Researcher: The target is Activator of Hsp90 ATPase homologue 1/2-like C-terminal domain-containing protein: MDNLFSHAASEAAGTAEPASTGELDPVVYTVVVPGAVARAFMGFTEHTHLWWPLEEHSVYGAGSYVEFEENLVLESADDGRTAVWGSIDDWQPPLSFHASWHPGTSAVWSTEVRVAFRTVEDGTELRLVHSGWEGAEDPAAARADYAAGWPGVLDRFVRFMGGSGA

The starting nanobody, numbered sequentially rather than by an antibody scheme, is: QVQLQESGGGLVQAGGSLRLSCAASGFTISLGIVGWYRQAPGKEREFVAWIFYDGSTNYADSVKGRFTISRDNAKNTVYLQMNSLKPEDTAVYYCARQKPGFSLGKLYWGQGTQVTVSS

Predicted structure:
């Protein structure tokens, strides 16, 4: 019944237990897009460069390109420079993936992103869980930064897929 | 609490050399993206050089072959070796570090150090 992707509250890690002193709750976001699970998974992972707000959230800025390439989430500049945002460590198309996440830093300072897709009435639900804040350079600052940023990023995905954004 | 403190600026004759230093605190420079920008009078601040956590480097075209960015991890310090200096290199030089995550594209800035190249 309870799984990582069904948590609505951020105060429990896998079960109902609250986080210990110094631990930070996961960030969880859910959006719904029209179409089948495979379409949503492809839109998120194969067309990322078309909806990700690269002008605001990238190493190289506007004109760069982001893709899921082999086991990496990889940004490329027009001049061929690259930056790894994360590494895929579980890949279950068209249902889910799990990645380490460290845009702008060494993988030594990694957090964890899990994205899952399931069929719901009239579309596909995408659930994103961002956790592992203890792995970040500054866990509290990282959580606050991503909590503020994910809604806008995911709104871009919803609009790209033909959904009604906010 | 990220802090960047530049030093090593000054007056130098054209063709000369200077070495700038940027002492960092509040983060480990070898795990982030750190570098240099400069701003000449009346101009916008422009990119000079980056050094990445994997040791790779990037330079603006105007300084390639003349400037070298490097770091000393034990001192948590980034350097800019500036050779064959030209009057056009006259500027305030700023150390900068990219913010990670969804703040990418925004920078932490140092106070700057003046470099003046006389003809």
């Amino acid at each position: 019944m309870d799984n990582l992707f069904s948590h609505a509250a951020s105060e429990a890690a896998g079960t109902a237990e609250p986080a210990s002193t110094g631990e930070l709750d996961p960030v969880v976001y859910t959006v719904v897009v029209p179409g089948a699970v495979a379409r949503a998974f492809m839109g998120f992972t194969e067309h990322t460069h078309l909806w990700w707000p690269l002008e605001e959230h990238s190493v190289y800025g506007a004109g760069s390109y982001v893709e899921f390439e082999e086991n990496l989430v990889l940004e490329s500049a027009d001049d061929g420079r690259t930056a790894v945002w994360g590494s895929i460590d579980d890949w279950q198309p068209p249902l889910s993936f799990h990645a380490s996440w460290h845009p702008g830093t060494s993988a030594v300072w990694s957090t964890e992103v899990r994205v899952a897709f399931r069929t719901v009435e009239d579309g596909t639900e995408l659930r994103l869980v961002h956790s592992g804040w203890e792995g970040a350079e500054d866990p509290a600052a990282a959580r606050a930064d991503y909590a503020a940023g994910w809604p806008g990023v995911l709104d871009r995905f919803v609009r790209f897929m033909g959904g009604s954004g906010a | 609490q990220v802090q960047l403190q530049e030093s090593g600026g000054g007056l130098v004759q054209a063709g000369g050399s200077l070495r700038l230093s940027c002492a960092a605190s509040g983060f480990t420079i070898s795990l982030g993206i750190v570098g240099w920008y400069r701003q000449a009078p009346g101009k916008e601040r422009e990119f000079v050089a980056w050094i990445f956590y994997d040791g790779s480097t990037n330079y603006a075209d105007s300084v390639k072959g003349r400037f070298t960015i490097s770091r000393d991890n034990a001192k948590n310090t980034v350097y800019l070796q500036m050779n064959s200096l030209k009057p056009e290199d006259t500027a305030v030089y700023y150390c900068a570090r990219q913010k990670p995550g969804f703040s990418l594209g925004k920078l932490y800035w140092g106070q700057g150090t003046q470099v003046t190249v006389s003809s």

Modeller: Every structure and outcome here is computed, not measured in an assay.

Researcher: Does the L31F, S103R design bind less or more avidly than the starting nanobody?

Modeller: Far less avidly, by prediction. In the parent, CDR1's Leu31 lies against the target's Ser106, Val108 and Trp109, while CDR3's Ser103 hydrogen-bonds to the target's Asp145. Both replacements are bulkier and may crowd their sites, but the design has no reliable pose and neither can be blamed alone.

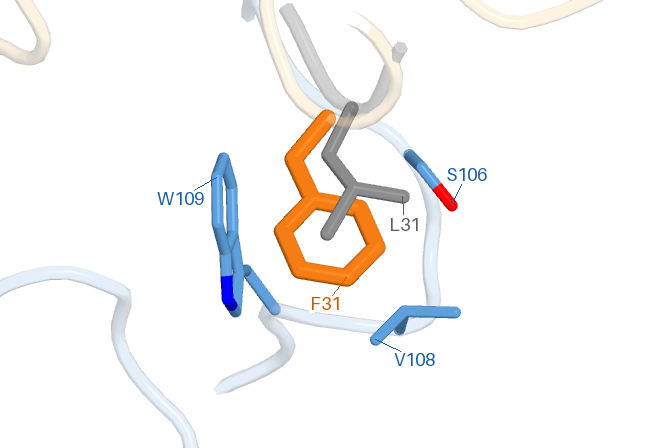
L31F laid onto the parent's pose, with the old side chain gray, the new one orange and the target's Ser106, Val108 and Trp109 blue. Each close-up shows one of several predicted models, with close polar atoms joined by dashes; the text counts only contacts that most of the models share.

Researcher: Is Q98P something I'd regret ordering?

Modeller: Probably; predicted binding gets far worse. Gln98 in CDR3 only grazes the target's Val59, so its contacts explain little. Proline restricts the backbone and might distort the loop, though the design's placement is too uncertain to show that.

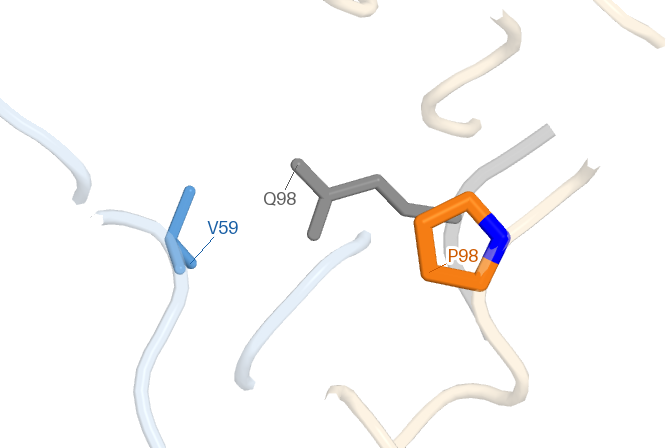
Q98P beside the target's Val59.

Researcher: Would you keep or drop T28F, I33E and F102L together?

Modeller: Drop them; modelled binding suffers badly, and no dependable pose emerges. In the parent's CDR1, Thr28 touches the target's Trp109 and Ile33 the target's Gly104. CDR3's Phe102 nestles among the target's Trp52, His57, Tyr146, Gly149, Trp150 and Val153. Leucine may fill that aromatic pocket poorly, but the added bulk and charge in CDR1 could also matter.

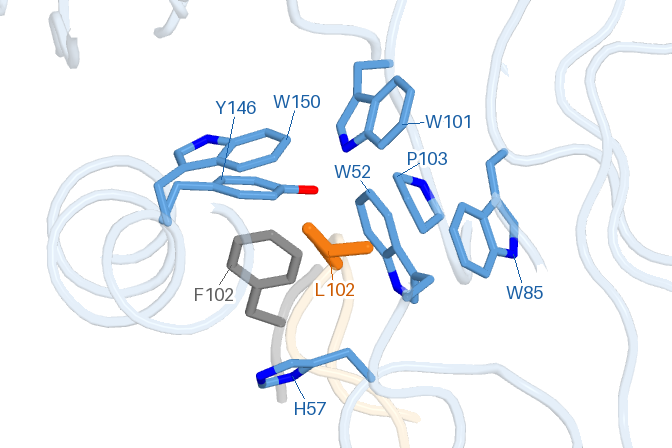
F102L laid onto the parent's pose, among the target's Trp52, His57, Trp85, Trp101, Pro103, Tyr146 and Trp150.

Researcher: Does W50Q with N58G bind less or more avidly than the parent?

Modeller: More avidly, by prediction, so this becomes the parent. In CDR2, Trp50 has no stable target contact, whereas Gln50 hydrogen-bonds to the target's Arg81. The binder's Asn58 rests against that arginine, a contact glycine gives up. A polar amide at position 50 plausibly suits arginine's hydrogen-bond donors, though either substitution could supply the gain.

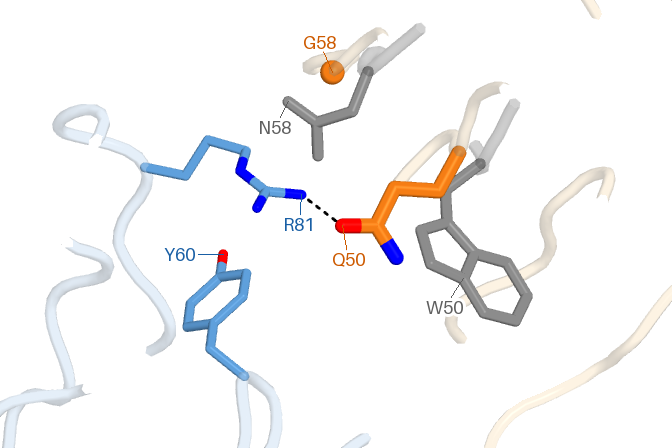
N58G and W50Q near the target's Tyr60 and Arg81.

Researcher: Would I regret ordering L31Y?

Modeller: Probably; computed binding gets worse. Like leucine, the binder's Tyr31 meets the target's Ser106, Val108 and Trp109 and keeps the backbone hydrogen bond to Ser106. Elsewhere, framework Phe47 gains contact with the target's Arg81, while CDR2's Phe52 loses the target's Val59. These exchanges don't clearly explain the decline.

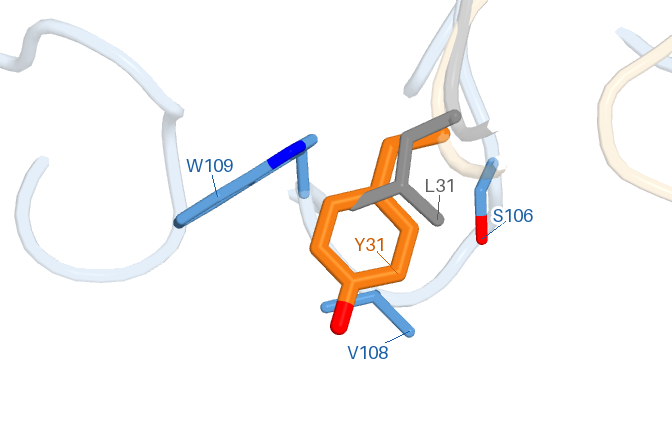
L31Y against the target's Ser106, Val108 and Trp109.

Researcher: Would you keep or drop Q98K with L104F?

Modeller: Drop it; predicted binding suffers greatly. The parent's Gln98 hardly reaches the target, but its CDR3 neighbour Leu104 fits against the target's Ser58, Val59 and Pro103. A phenyl ring may be too large there. Without a trustworthy pose or separate substitutions, that remains a guess.

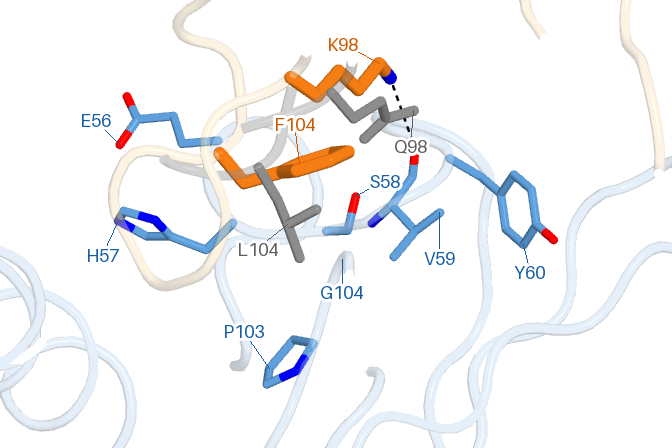
L104F and Q98K with the target's Glu56 to Tyr60, Pro103 and Gly104.

Researcher: Does L104P alone bind less or more avidly?

Modeller: Far less avidly in the prediction, which cannot place it with confidence. Proline removes the leucine side chain that meets the target's Ser58, Val59 and Pro103. It also constrains the backbone, perhaps in a way this version of CDR3 cannot accommodate.

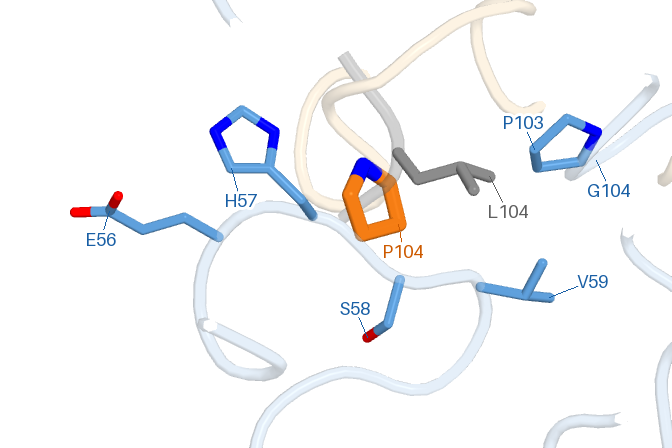
L104P with the target's Glu56 to Val59, Pro103 and Gly104.

Researcher: Is the combination of G32L, P100G and L104P something I'd regret ordering?

Modeller: No, it improves predicted binding and becomes the parent. In CDR1, Gly32 only brushes the target's Gly104, while Leu32 reaches the target's Trp109. In CDR3, Gly100 loosens proline's contact with the target's Thr105, and Pro104 sits against the target's His57, Ser58, Val59 and Pro103.

The binder's Lys99 gains a salt bridge to the target's Asp145, and the backbones of its Gly101 and Phe102 bond to the target's Tyr146, although its Ile33, Phe52 and Phe102 lose some packing. Since L104P alone is unfavorable, context matters. Perhaps freeing position 100 lets the loop accept proline at 104, though Leu32 may contribute too.

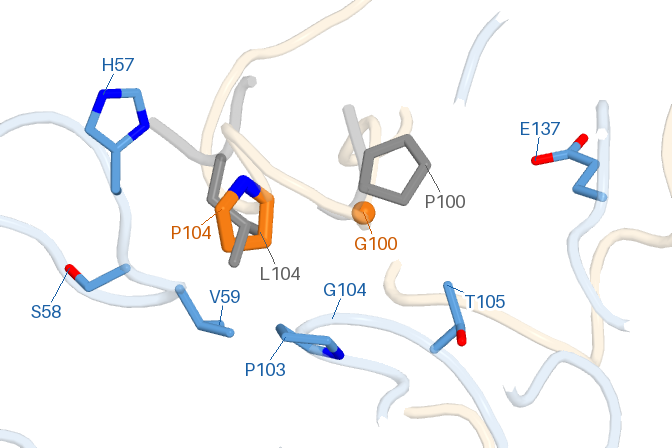
L104P and P100G with the target's His57 to Val59, Pro103 to Thr105 and Glu137.

Researcher: Would you keep L32N or drop it?

Modeller: Drop it; modelled binding suffers severely. The binder's Leu32 lies against the target's Trp109, but Asn32 finds no lasting partner. The pose shifts, and despite new contacts elsewhere, the binder's Leu31 loses the target's Ser106 and Val108. Asparagine is similar in size but polar, suggesting that hydrophobic contact with the tryptophan helps seat CDR1.

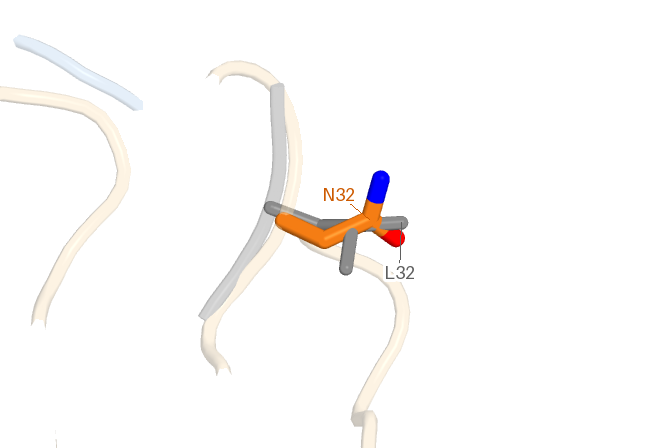
L32N, with the parent laid onto the new pose and no target residue near enough to draw.

Researcher: Does F102N bind less or more avidly than the parent?

Modeller: Far less avidly, as computed. The binder's Asn102 hydrogen-bonds to the target's His57 and Asp145, but lacks phenylalanine's contacts with the target's Gly149 and Val153. The binder's Ser103 also loses its bond to that histidine. Polar bonds apparently cannot replace a ring filling this largely hydrophobic pocket.

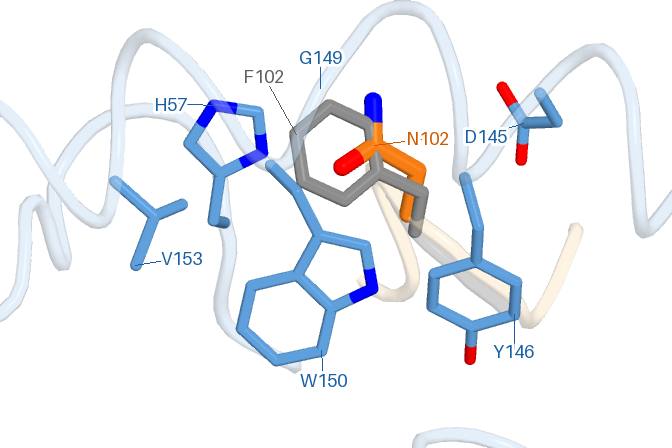
F102N among the target's His57, Asp145, Tyr146, Gly149, Trp150 and Val153.

Researcher: Would I regret ordering R97N with P104T?

Modeller: Probably; expected binding gets much worse, with no credible pose. CDR3's Arg97 forms a salt bridge with the target's Glu137, which neutral asparagine cannot reproduce. Threonine replaces the proline ring lying along the target's His57 to Val59. Lost charge pairing, altered loop shape or both could be responsible.

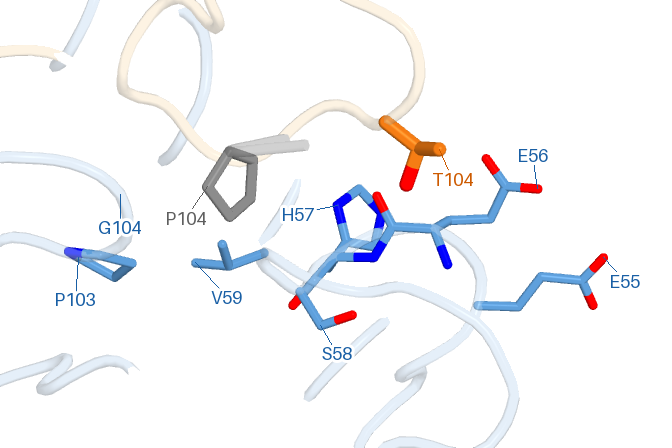
P104T laid onto the parent's pose, with the target's Glu55 to Val59, Pro103 and Gly104.

Researcher: Would you keep or drop L31H, F52Y and F102T together?

Modeller: Drop them; predicted binding suffers. Each new side chain adds a hydrogen bond: His31 to the target's Ser106, Tyr52 to the target's Tyr60 and Thr102 to the target's His57. However, threonine doesn't reach the target's Val153 as phenylalanine does. An underfilled pocket would agree with F102N, although this design doesn't isolate that effect.

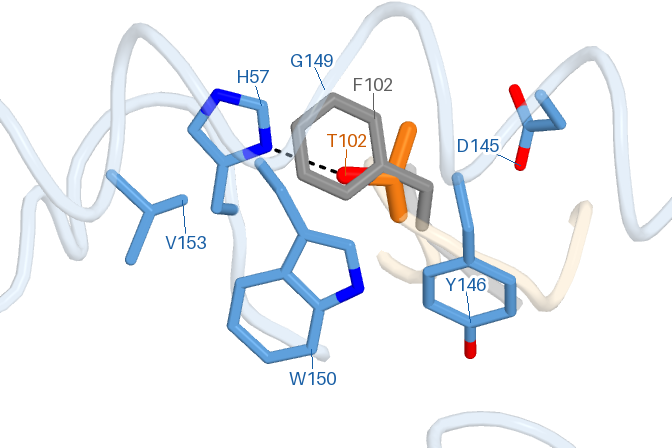
F102T among the target's His57, Asp145, Tyr146, Gly149, Trp150 and Val153.

Researcher: Does G101L bind less or more avidly?

Modeller: Far less avidly, by prediction, and its placement is unreliable. In the parent's CDR3, Gly101 uses its backbone to hydrogen-bond with the target's Pro103 and Tyr146. Such a close approach probably leaves little room for leucine, or needs a backbone shape that favors glycine.

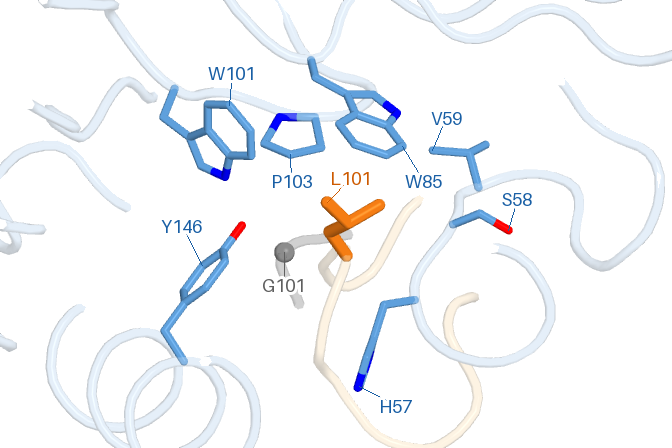
G101L among the target's His57 to Val59, Trp85, Trp101, Pro103 and Tyr146.

Researcher: Is R97H with S103H an order I'd regret?

Modeller: Probably; modelled binding gets worse. The binder's His103 bonds to the backbone of the target's Glu56 and leans on the target's His57, serine's former hydrogen-bond partner. But His97 loses arginine's salt bridge to the target's Glu137, and the binder's Lys99 loses its bridge to the target's Asp145. Those losses may outweigh the hydrogen bonds gained here and elsewhere.

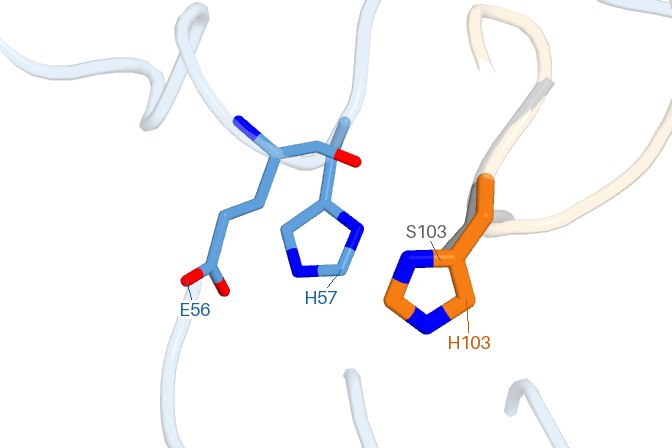
S103H beside the target's Glu56 and His57.

Researcher: Would you keep or drop Q50W, F52Y and P104L together?

Modeller: Drop them; computed binding suffers heavily, leaving no convincing pose. The parent's Gln50 only skims the target's Arg81, its Phe52 touches the target's Tyr60, and its Pro104 lines the target's His57 to Val59. Two substitutions restore starting residues, which may no longer suit the altered loops, but their effects cannot be separated from F52Y.

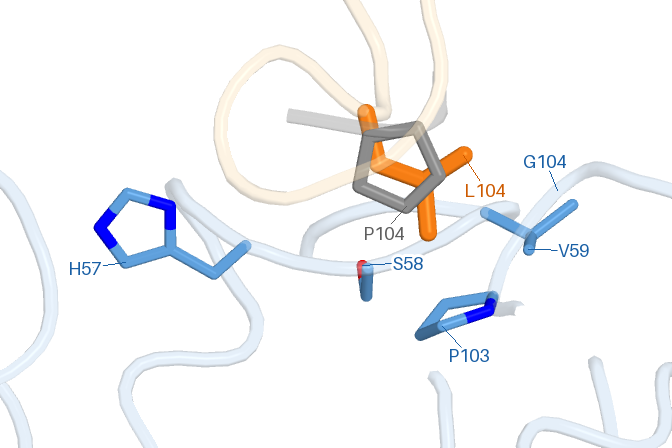
P104L with the target's His57 to Val59, Pro103 and Gly104.

Researcher: Does Q98K alone bind less or more avidly than the parent?

Modeller: More avidly, by prediction, and it is carried forward. Where glutamine scarcely meets the target's Val59, lysine lies against it and hydrogen-bonds to its backbone, although the binder's Ser103 loses its bond to the target's His57. Lysine's long chain and terminal amine seem suited to both jobs. The earlier decline with Q98K may therefore reflect L104F or the different parent.

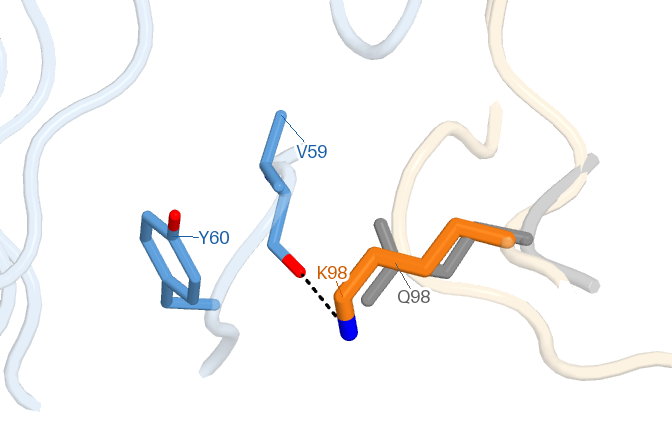
Q98K beside the target's Val59 and Tyr60.

Researcher: Would I regret ordering L31Y with F52G?

Modeller: No, predicted binding improves, and both are kept. The binder's Tyr31 preserves leucine's contacts with the target's Ser106, Val108 and Trp109. Its Phe52 only grazes the target's Tyr60 and Thr82, and glycine makes no stable contact. Meanwhile, the binder's Gln50 gains hydrogen bonds to the target's Tyr60 and Arg81, while its Leu32 loses the target's Thr105. Removing the ring may give Gln50 room. L31Y alone is unfavorable in an earlier parent, but that doesn't establish F52G as the sole cause.

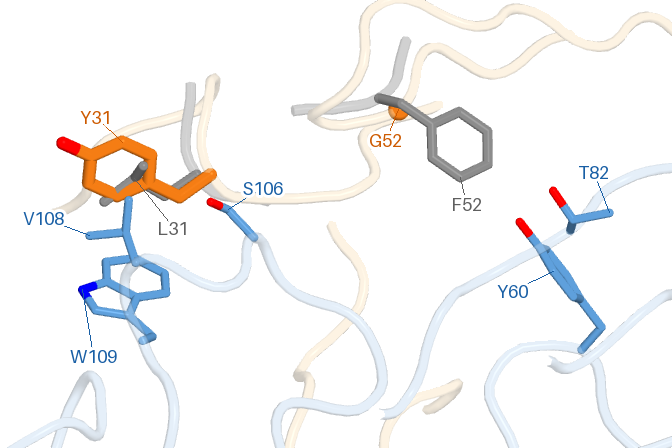
L31Y and F52G with the target's Tyr60, Thr82, Ser106, Val108 and Trp109.

Researcher: Which design is best overall?

Modeller: That one, with far better predicted binding than the start and a confidently modelled interface. It carries L31Y, G32L, W50Q, F52G, N58G, Q98K, P100G and L104P: QVQLQESGGGLVQAGGSLRLSCAASGFTISYLIVGWYRQAPGKEREFVAQIGYDGSTGYADSVKGRFTISRDNAKNTVYLQMNSLKPEDTAVYYCARKKGGFSPGKLYWGQGTQVTVSS

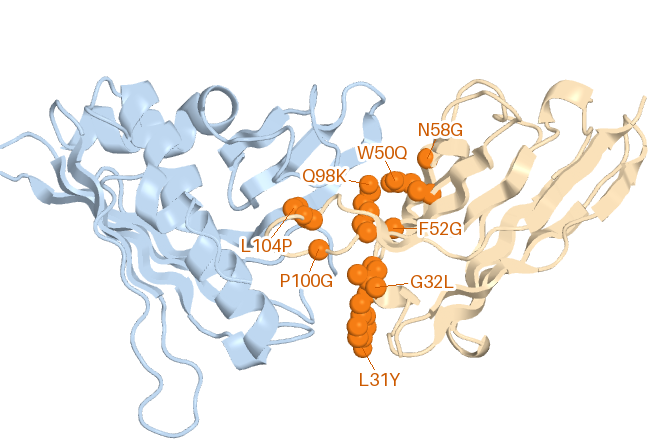
The final complex, with the target pale blue, the binder pale orange and side chains that differ from the start as orange spheres.

Researcher: What does this target want from a binder?

Modeller: The predictions favor a CDR3 with aromatic Phe102 in the pocket formed by the target's His57, Tyr146, Gly149 and Val153, preceded by Gly101 for close backbone bonding. They favor long, positive side chains nearby: Arg97 for the target's Glu137, Lys98 for its Val59 backbone and Lys99 for its Asp145. The binder's Pro104 is favored in company with Gly100 and Leu32.

In CDR1, they favor hydrophobic Leu32 against the target's Trp109, with leucine or tyrosine at position 31 depending on context. In CDR2, they favor polar Gln50 facing the target's Tyr60 and Arg81, alongside glycines at binder positions 52 and 58.

In the binder, they disfavor proline at 98, bulk at 101, small polar residues at 32 or 102, and combinations that remove Arg97. Extra hydrogen bonds appear to be a poor trade for pocket packing or salt bridges.